# Computed effects of sequence changes in a nanobody against a bacterial pyrophosphokinase

Target, 2-amino-4-hydroxy-6-hydroxymethyldihydropteridine pyrophosphokinase from Lentisphaerota: MNCWQRWQILQMQSPHSSSTAEQSEQKSTGSFNPVLLSFGGNLDGTMERFERALRRLSMSGFNVLKVSGPLVNPAVGCEPGAGDFTNISVLGDWNGTPLELLDLTQSIEVEEGRPADHPHWVSRTIDIDIILMGFQTIDHPRLKVPHPLAASRDFVLVPSREILPQELMRFLEKA

Starting nanobody, with each chain numbered sequentially as shown: DVQLQASGGGSVQAGGSLRLSCVASQNISSFISMGWYRQVPGSQRERVALIMGQIISYAGSVEGRFTISRDNAKNSIYLQMNNLKPEDSAVYYCRALRLRDYWGQGTQVTVSS

Backbone model:
Amino acid sequence: MNCWQRWQILQMQSPHSSSTAEQSEQKSTGSFNPVLLSFGGNLDGTMERFERALRRLSMSGFNVLKVSGPLVNPAVGCEPGAGDFTNISVLGDWNGTPLELLDLTQSIEVEEGRPADHPHWVSRTIDIDIILMGFQTIDHPRLKVPHPLAASRDFVLVPSREILPQELMRFLEKA
Amino acid sequence: DVQLQASGGGSVQAGGSLRLSCVASQNISSFISMGWYRQVPGSQRERVALIMGQIISYAGSVEGRFTISRDNAKNSIYLQMNNLKPEDSAVYYCRALRLRDYWGQGTQVTVSS
Repeated sequence: MNCWQRWQILQMQSPHSSSTAEQSEQKSTGSFNPVLLSFGGNLDGTMERFERALRRLSMSGFNVLKVSGPLVNPAVGCEPGAGDFTNISVLGDWNGTPLELLDLTQSIEVEEGRPADHPHWVSRTIDIDIILMGFQTIDHPRLKVPHPLAASRDFVLVPSREILPQELMRFLEKA
Repeated sequence: DVQLQASGGGSVQAGGSLRLSCVASQNISSFISMGWYRQVPGSQRERVALIMGQIISYAGSVEGRFTISRDNAKNSIYLQMNNLKPEDSAVYYCRALRLRDYWGQGTQVTVSS
């Protein structure tokens, strides 16, 4: 178990959606569909990875509206050279389906996890979790929204409070 | 399209200060990030400072000496460079990111020992 996985267990267990199962959920597009994402990383170059992820999301139709400041936690008890744990929250507008967004965030995690010297290897160097999609409740085998552990995680709540509208923040806190 | 105009470079003695300015032709709140990069001839361009939403990040070699700031009303970012060293001598470029990269023309900073 690497430092990032151990840190997540110490704060709260985070089930990560992993699926090859196809899910199609047609979403009727309105003018504004707010989505809250949570990013995490602890390796050298975390800020560069976050920037690349935001660019890739933007190129794929996720309209980035706000990016929080970082919440940084020390890498206590980790291997020498491990960086601090850094989390940010991202608010954006998404007019695709929830499962299309999940596919996109998972593809970004895979792209950022592929080391240059071992391109066939994939490791998790960035986590991107879908936390809220407006006031929706989604209960799908691949995707639970609001994220079931979000209300118990300070590394989600603290950055999110900086950028969420008050109504969505209250909804998140009661999830 | 997006135009970035960098200015404020010049020559100073070691220990001196300079303030760089970058003015964008469009509303800077629409960019994912903006920042400063620098390049010495024969080397790759390196990131000096980044501002991305509320995130501010610096290269280790300039942390504590340089400060990036943003003024949305003037569509500008700035780089306050204090306690300058000869190794800070470079062409400094403003960069903005949205769907693609946008680069300014650069401004020369020369620090004499």

The structures and binding effects described here were computed, not measured in experiments.

## Round 1: positions 32 and 52

Two swaps were made to the starting design, the first running best: isoleucine 32 to valine in CDR1 and methionine 52 to tyrosine in CDR2. Together they were predicted to be highly damaging, and neither was kept. Ile32 had packed against the target's Leu54, and Met52 against its Phe50, Glu51 and Leu54. Neither new side chain could be placed reliably. Tyrosine's bulk and hydroxyl may have suited a site filled by methionine poorly, but the pair leaves the blame unassigned.

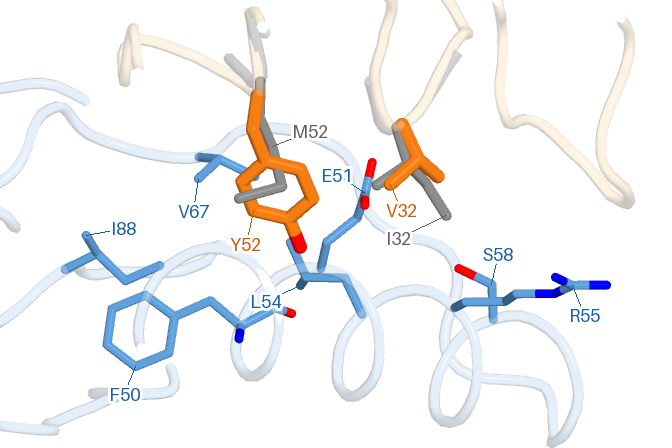
Isoleucine 32 to valine and methionine 52 to tyrosine near the target's Phe50, Glu51, Leu54 and Arg55, with the old side chains gray, the new ones orange and target residues blue; the variant is laid onto the earlier pose. Only one of the repeated predictions is pictured each time, with dashes for its possible hydrogen bonds; the text goes by what most predictions agree on, which may be fewer bonds.

## Round 2: position 99

The swap was leucine 99 to glutamine, in CDR3. Predicted affinity was lower than for the running best, which stayed unchanged. Leu99 had packed on the target's Ser58; Gln99 made only slight contact with Ser58 and Met59. Elsewhere, the binder's Ile55 exchanged packing on Ile88 for packing on Pro70, Ser33 lost its packing on Glu51, and the backbone of Arg98 gained a hydrogen bond to Ser58. Losing leucine's nonpolar surface probably cost more than the new contacts returned.

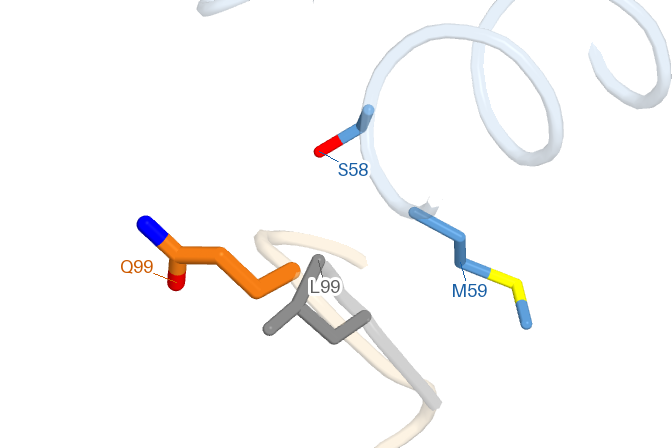
Leucine 99 to glutamine beside the target's Ser58 and Met59.

## Round 3: position 99

Here the swap was leucine 99 to tryptophan. It ranked far lower than the running best and was dropped. The packing of Leu99 on the target's Ser58 was replaced by a side chain with no trustworthy modelled position. Tryptophan is nonpolar enough for such a contact but much larger than leucine, so size is the likelier problem.

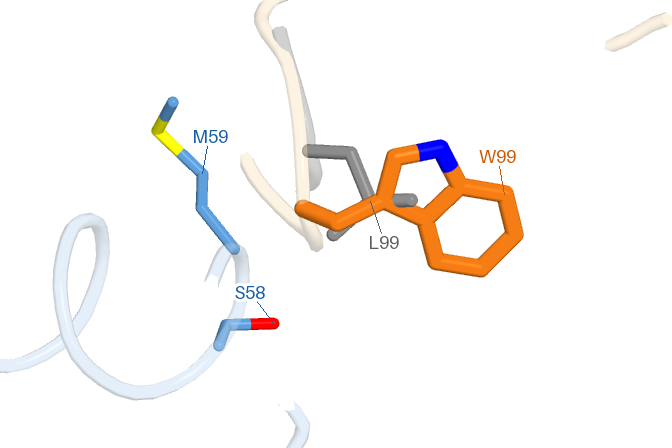
Leucine 99 to tryptophan beside the target's Ser58 and Met59.

## Round 4: positions 32 and 55

Isoleucine 32 to asparagine, in CDR1, was combined with isoleucine 55 to phenylalanine, in CDR2. The pair was predicted to destabilize the complex severely, so the running best did not change. Ile32 had packed on the target's Leu54, and Ile55 on its Met47 and Ile88. The model gave no dependable placement for either replacement. Polar asparagine is a poor match for a leucine neighbor, which may have contributed, though phenylalanine's share cannot be separated out.

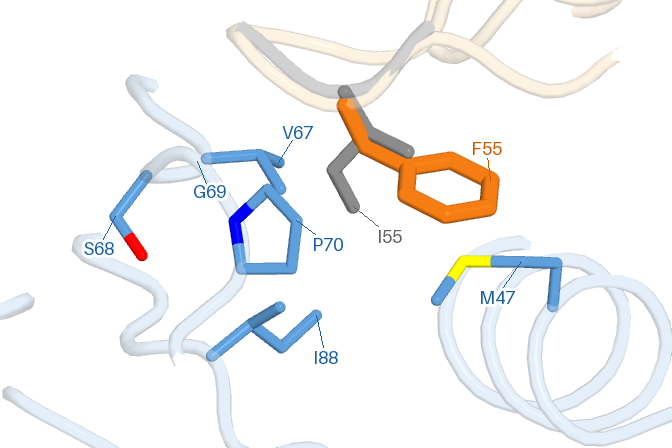
Isoleucine 55 to phenylalanine, laid onto the earlier pose, near the target's Met47, Val67, Pro70 and Ile88.

## Round 5: positions 50 and 57

Two CDR2 swaps were tried together: leucine 50 to valine and serine 57 to threonine. Predicted binding was far weaker, and both were discarded. The original residues had done little at the interface, with Leu50 just grazing the target's Glu51 and Ser57 its Met47. Both replacements are chemically close to what they replaced, yet neither could be positioned with confidence. The contacts do not explain so large a loss.

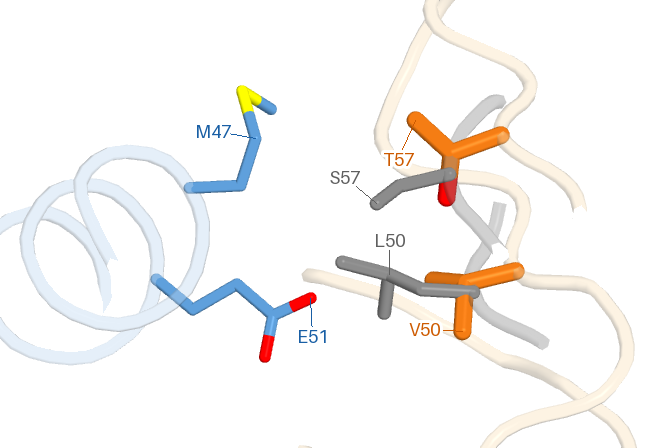
Leucine 50 to valine and serine 57 to threonine near the target's Met47 and Glu51.

## Round 6: positions 33 and 55

The swaps were serine 33 to alanine, in CDR1, and isoleucine 55 to valine, in CDR2. This pair was also predicted to be strongly damaging, and the running best stood. Ser33 had hydrogen-bonded to the target's Glu51 and packed on it, while Ile55 had packed on Met47 and Ile88. Alanine has no hydroxyl with which to keep that hydrogen bond, a plausible part of the loss. Valine, slightly smaller than isoleucine, may also have mattered.

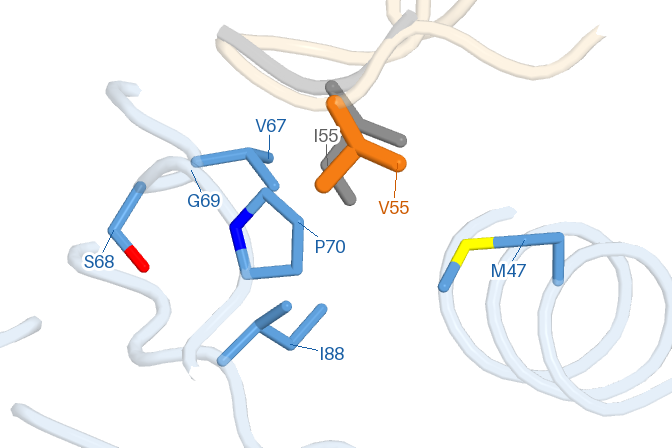
Isoleucine 55 to valine, laid onto the earlier pose, near the target's Met47, Val67, Pro70 and Ile88.

## Round 7: position 54

Glutamine 54 to threonine, in CDR2, was the only swap. It ranked far below the running best and was not retained. The recorded contact of Gln54 was a hydrogen bond between its backbone and that of the target's Val67. A change of side chain does not remove backbone groups, so this contact alone does not account for the result. Thr54 had no reliable predicted placement.

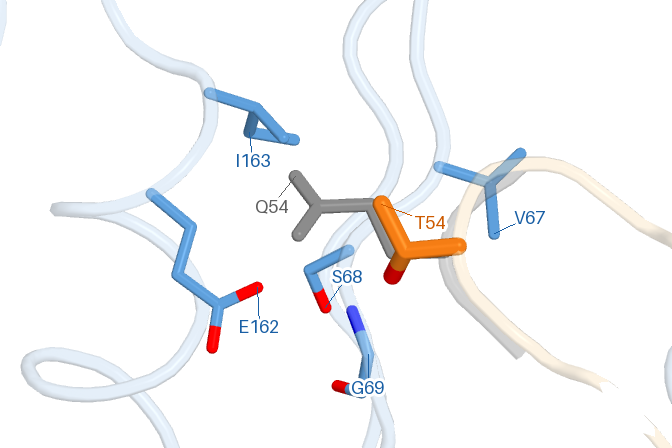
Glutamine 54 to threonine near the target's Val67, Ser68, Gly69, Glu162 and Ile163.

## Round 8: positions 52 and 55

Methionine 52 to phenylalanine was joined by isoleucine 55 to threonine, both in CDR2. The double swap was predicted to weaken binding greatly, leaving the running best in place. Met52 had packed on the target's Phe50, Glu51 and Leu54, and Ile55 on Met47 and Ile88. Neither new residue settled into a credible position. Threonine's polar hydroxyl is a doubtful match for Met47 and Ile88, but the effect of phenylalanine was not isolated.

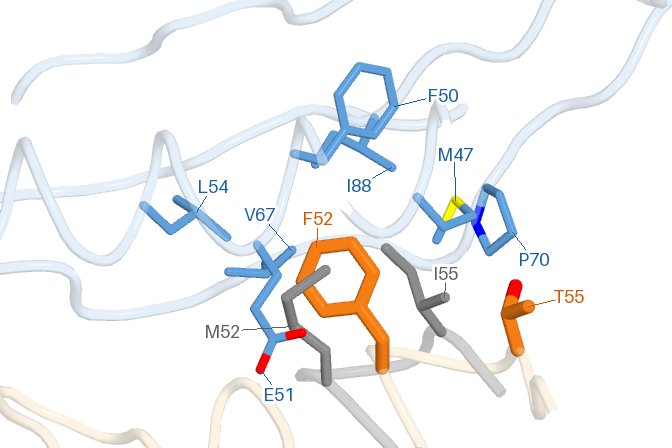
Methionine 52 to phenylalanine and isoleucine 55 to threonine near the target's Met47, Phe50, Leu54 and Ile88.

## Round 9: position 99

In this round leucine 99 became arginine. The swap was predicted to be very damaging, and the running best kept its leucine. Packing on the target's Ser58 gave way to a side chain that could not be placed with confidence. Arginine is both longer than leucine and positively charged, and either property could have disturbed this small contact.

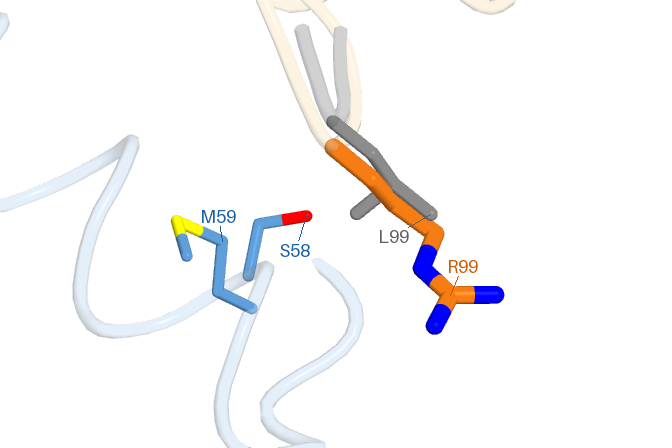
Leucine 99 to arginine beside the target's Ser58 and Met59.

## Round 10: position 101

The swap was aspartate 101 to glutamate, in CDR3. It was predicted to be advantageous, and Glu101 was carried forward in a new running best. Asp101 had formed a salt bridge with the target's Arg55, whereas Glu101 only brushed that residue. Glutamate keeps the negative charge on a slightly longer side chain, but the apparent loss of a salt bridge does not explain a better rank.

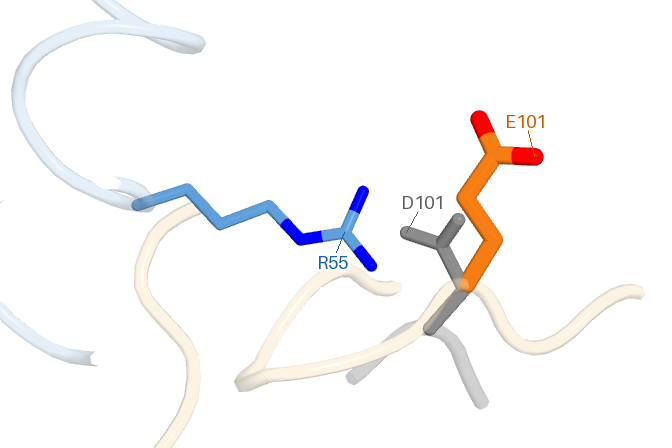
Aspartate 101 to glutamate beside the target's Arg55.

## Round 11: position 32

Isoleucine 32 to proline was tested on the Glu101 design. Predicted affinity was far lower, and the swap was rejected. Ile32 had packed on the target's Leu54, while Pro32 had no convincing modelled placement. Proline is nonpolar too, so polarity is not the issue; its smaller, rigid ring may not have filled the same space.

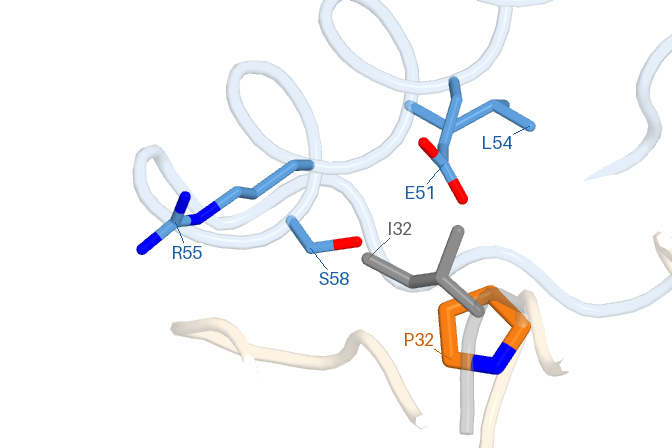
Isoleucine 32 to proline, laid onto the earlier pose, near the target's Glu51, Leu54, Arg55 and Ser58.

## Round 12: positions 55 and 99

Isoleucine 55 to methionine was paired with leucine 99 to glutamine, a swap seen earlier on its own. Together they were predicted to strengthen binding, and both joined Glu101 in the running best. Ile55 had packed on the target's Met47, Val67 and Ile88; Met55 packed on Met47, Phe50, Pro70 and Ile88. The backbone of residue 99 kept its hydrogen bond to Arg55, and Gln99 still packed on Met59 but no longer on Ser58. The binder's Leu50 gained packing on Met47 and Glu51, and Met52 gained packing on Met47. Methionine's longer nonpolar side chain may have helped, though the separate contributions are unknown.

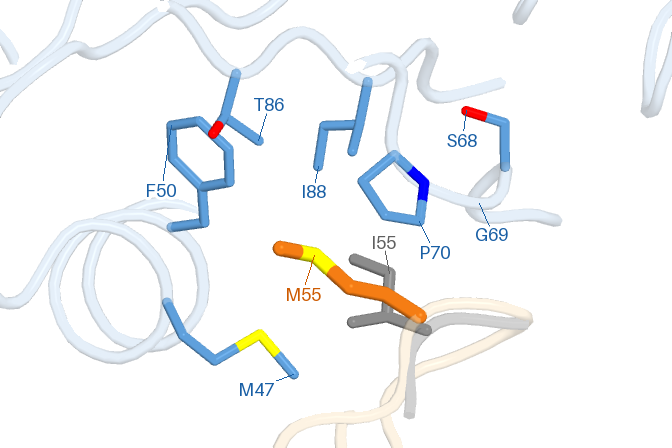
Isoleucine 55 to methionine near the target's Met47, Phe50, Pro70, Thr86 and Ile88.

## Round 13: position 52

Methionine 52 to glutamine was the single swap. It was predicted to destabilize the complex strongly, so Met52 remained. That methionine had packed on the target's Met47, Phe50, Glu51 and Leu54; Gln52 found no dependable position. The two side chains are similar in size, which points to glutamine's polarity as the likely fault in a largely nonpolar setting.

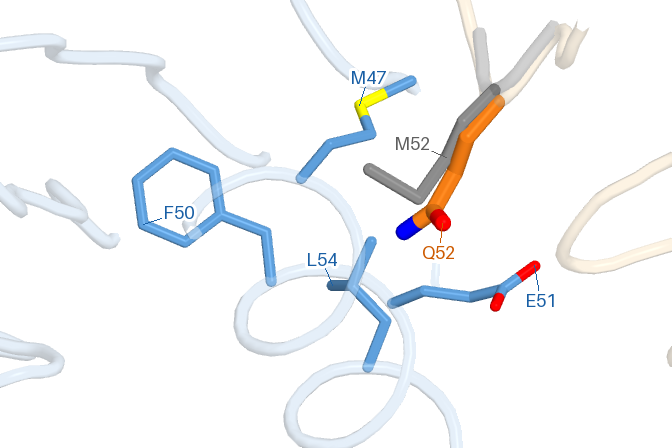
Methionine 52 to glutamine, laid onto the earlier pose, near the target's Met47, Phe50, Glu51 and Leu54.

## Round 14: positions 55 and 97

Methionine 55 to valine, in CDR2, came with leucine 97 to tyrosine, in CDR3. The pair ranked far lower than the running best, and neither swap was kept. Met55 had packed on the target's Met47, Phe50, Pro70 and Ile88, and Leu97 on Glu51 and Arg55. Both replacements lacked a reliable placement. Valine is too short to cover as much surface as methionine, a possible factor alongside the untested effect of Tyr97 alone.

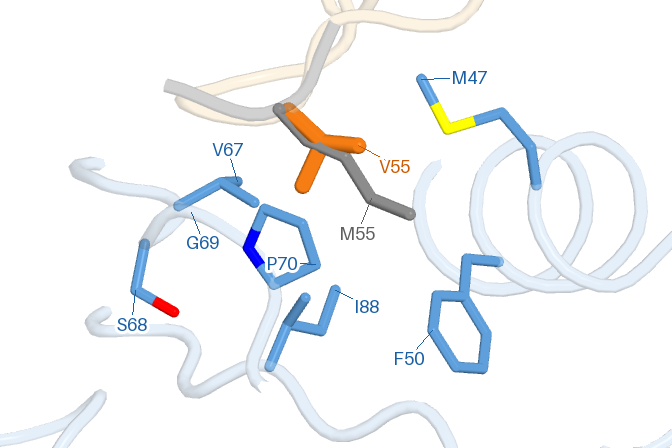
Methionine 55 to valine, laid onto the earlier pose, near the target's Met47, Phe50, Pro70 and Ile88.

## Round 15: position 32

This round changed isoleucine 32 to threonine. Binding was predicted to be much weaker, and the running best was left alone. Ile32 had packed on the target's Leu54 and Arg55, but Thr32 could not be placed with any assurance. Threonine is smaller and more polar than isoleucine, so it probably offered Leu54 a poorer partner.

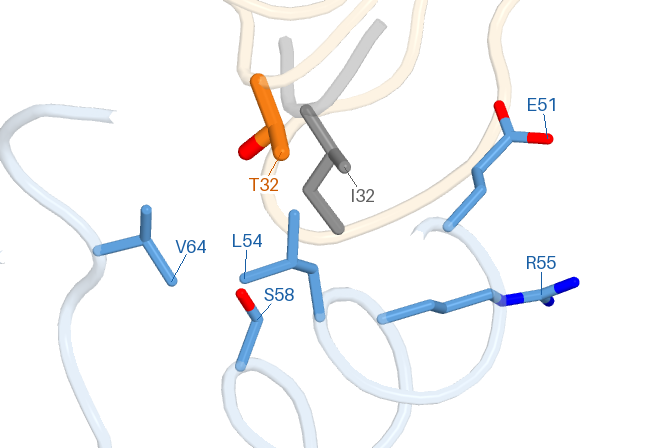
Isoleucine 32 to threonine near the target's Glu51, Leu54, Arg55, Ser58 and Val64.

## Round 16: positions 33 and 54

Serine 33 to arginine, in CDR1, was combined with glutamine 54 to glutamate, in CDR2. The combination was predicted to be severely damaging and went no further. Ser33 had hydrogen-bonded to the target's Glu51 and packed on it; Gln54 had shared a backbone-to-backbone hydrogen bond with Val67 and packed on Ser68. Neither replacement had a credible modelled position. Arginine's charge is opposite to that of Glu51, so its much greater size is the more plausible obstacle.

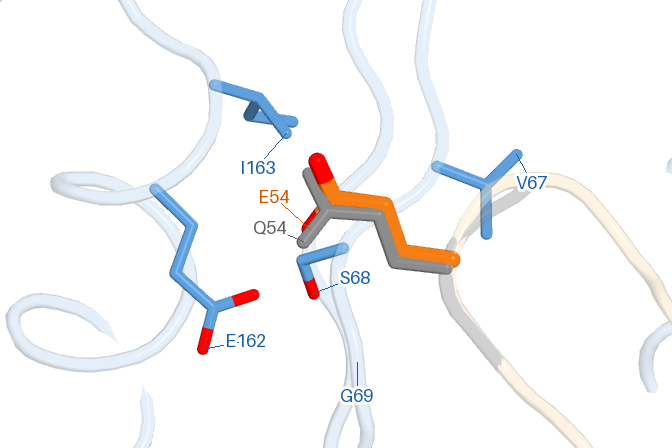
Glutamine 54 to glutamate, laid onto the earlier pose, near the target's Val67, Ser68, Gly69, Glu162 and Ile163.

## Round 17: position 55

Methionine 55 to tryptophan was made alone. It was predicted to stabilize the complex further, and Trp55 entered the running best beside Gln99 and Glu101. Met55 had packed on the target's Met47, Phe50, Pro70 and Ile88; Trp55 kept all four contacts and added Thr86. The binder's Leu50 lost its packing on Glu51. Tryptophan's large aromatic surface probably covered more of this mostly nonpolar patch.

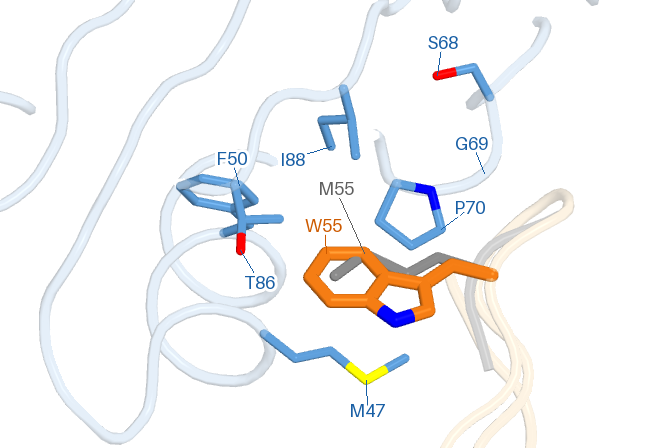
Methionine 55 to tryptophan near the target's Met47, Phe50, Pro70, Thr86 and Ile88.

## Round 18: positions 97 and 100

Leucine 97 to proline and arginine 100 to tryptophan were introduced together in CDR3. They were predicted to be highly damaging, and the running best was unchanged. Leu97 had packed on the target's Glu51 and Arg55, which Pro97 only grazed; residue 100 made slight contact with Arg55 before and after. The binding pose shifted, and Gln99 lost its side-chain hydrogen bond to the backbone of Ser58 and its packing on Ser58 and Met59. Proline's smaller side chain may have weakened the contact at 97, but the pair does not show which swap moved the pose.

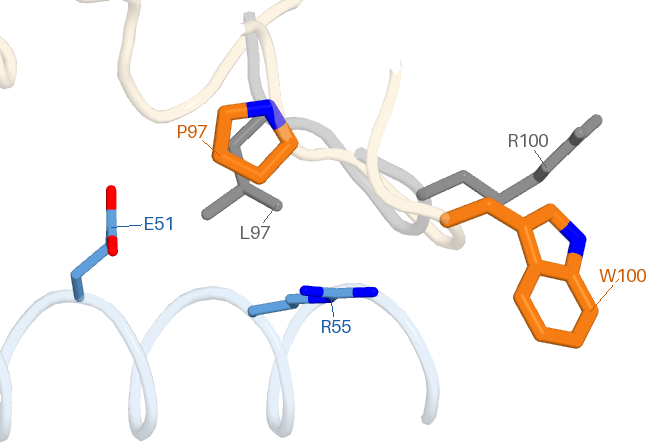
Leucine 97 to proline and arginine 100 to tryptophan near the target's Glu51 and Arg55.

## Overall best design

The design from Round 17 finished as the overall best, with predicted affinity far higher than the start. It differs from the starting nanobody by isoleucine 55 to tryptophan, leucine 99 to glutamine and aspartate 101 to glutamate.

Final nanobody: DVQLQASGGGSVQAGGSLRLSCVASQNISSFISMGWYRQVPGSQRERVALIMGQWISYAGSVEGRFTISRDNAKNSIYLQMNNLKPEDSAVYYCRALRQREYWGQGTQVTVSS

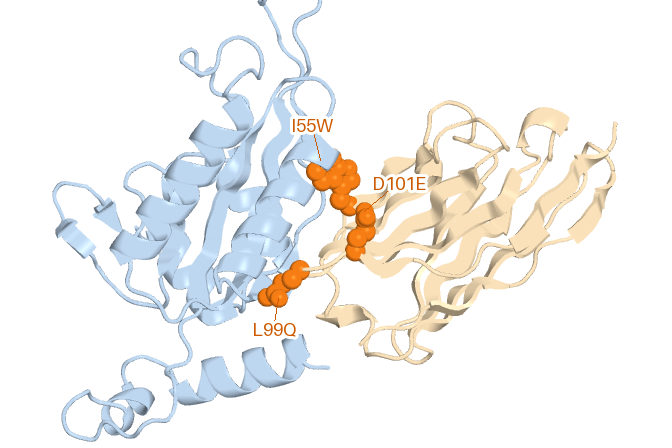
The whole final complex, with the target pale blue, the binder pale orange and the side chains that differ from the start shown as orange spheres.

## What this target wants from a binder

The predictions favor a broad nonpolar side chain at binder position 55, against the target's Met47, Phe50, Pro70, Thr86 and Ile88. Tryptophan improved on methionine in a direct comparison. Valine, threonine and phenylalanine appeared only in failed pairs, so their own effects remain uncertain.

Next to this patch, the predictions favor keeping Met52 and Ile32, which pack around Leu54. Glutamine at 52, and proline or threonine at 32, each failed alone. Leu97, against Glu51 and Arg55, also looks worth keeping, though it was changed only in pairs.

Polar and charged contacts frame this core. Ser33 hydrogen-bonds to Glu51, Arg95 forms a salt bridge with Glu51, and Arg47 forms one with Glu48; neither arginine was varied. Gln54 is best retained, since threonine failed there alone, although the contacts do not show why.

Position 99 depends on context. Glutamine ranked lower by itself in the starting design but was part of an improved pair later, and in the final model it contacts Ser58 and Met59. Tryptophan and arginine are best avoided there. At 101 glutamate is favored over aspartate, for reasons the contacts leave open.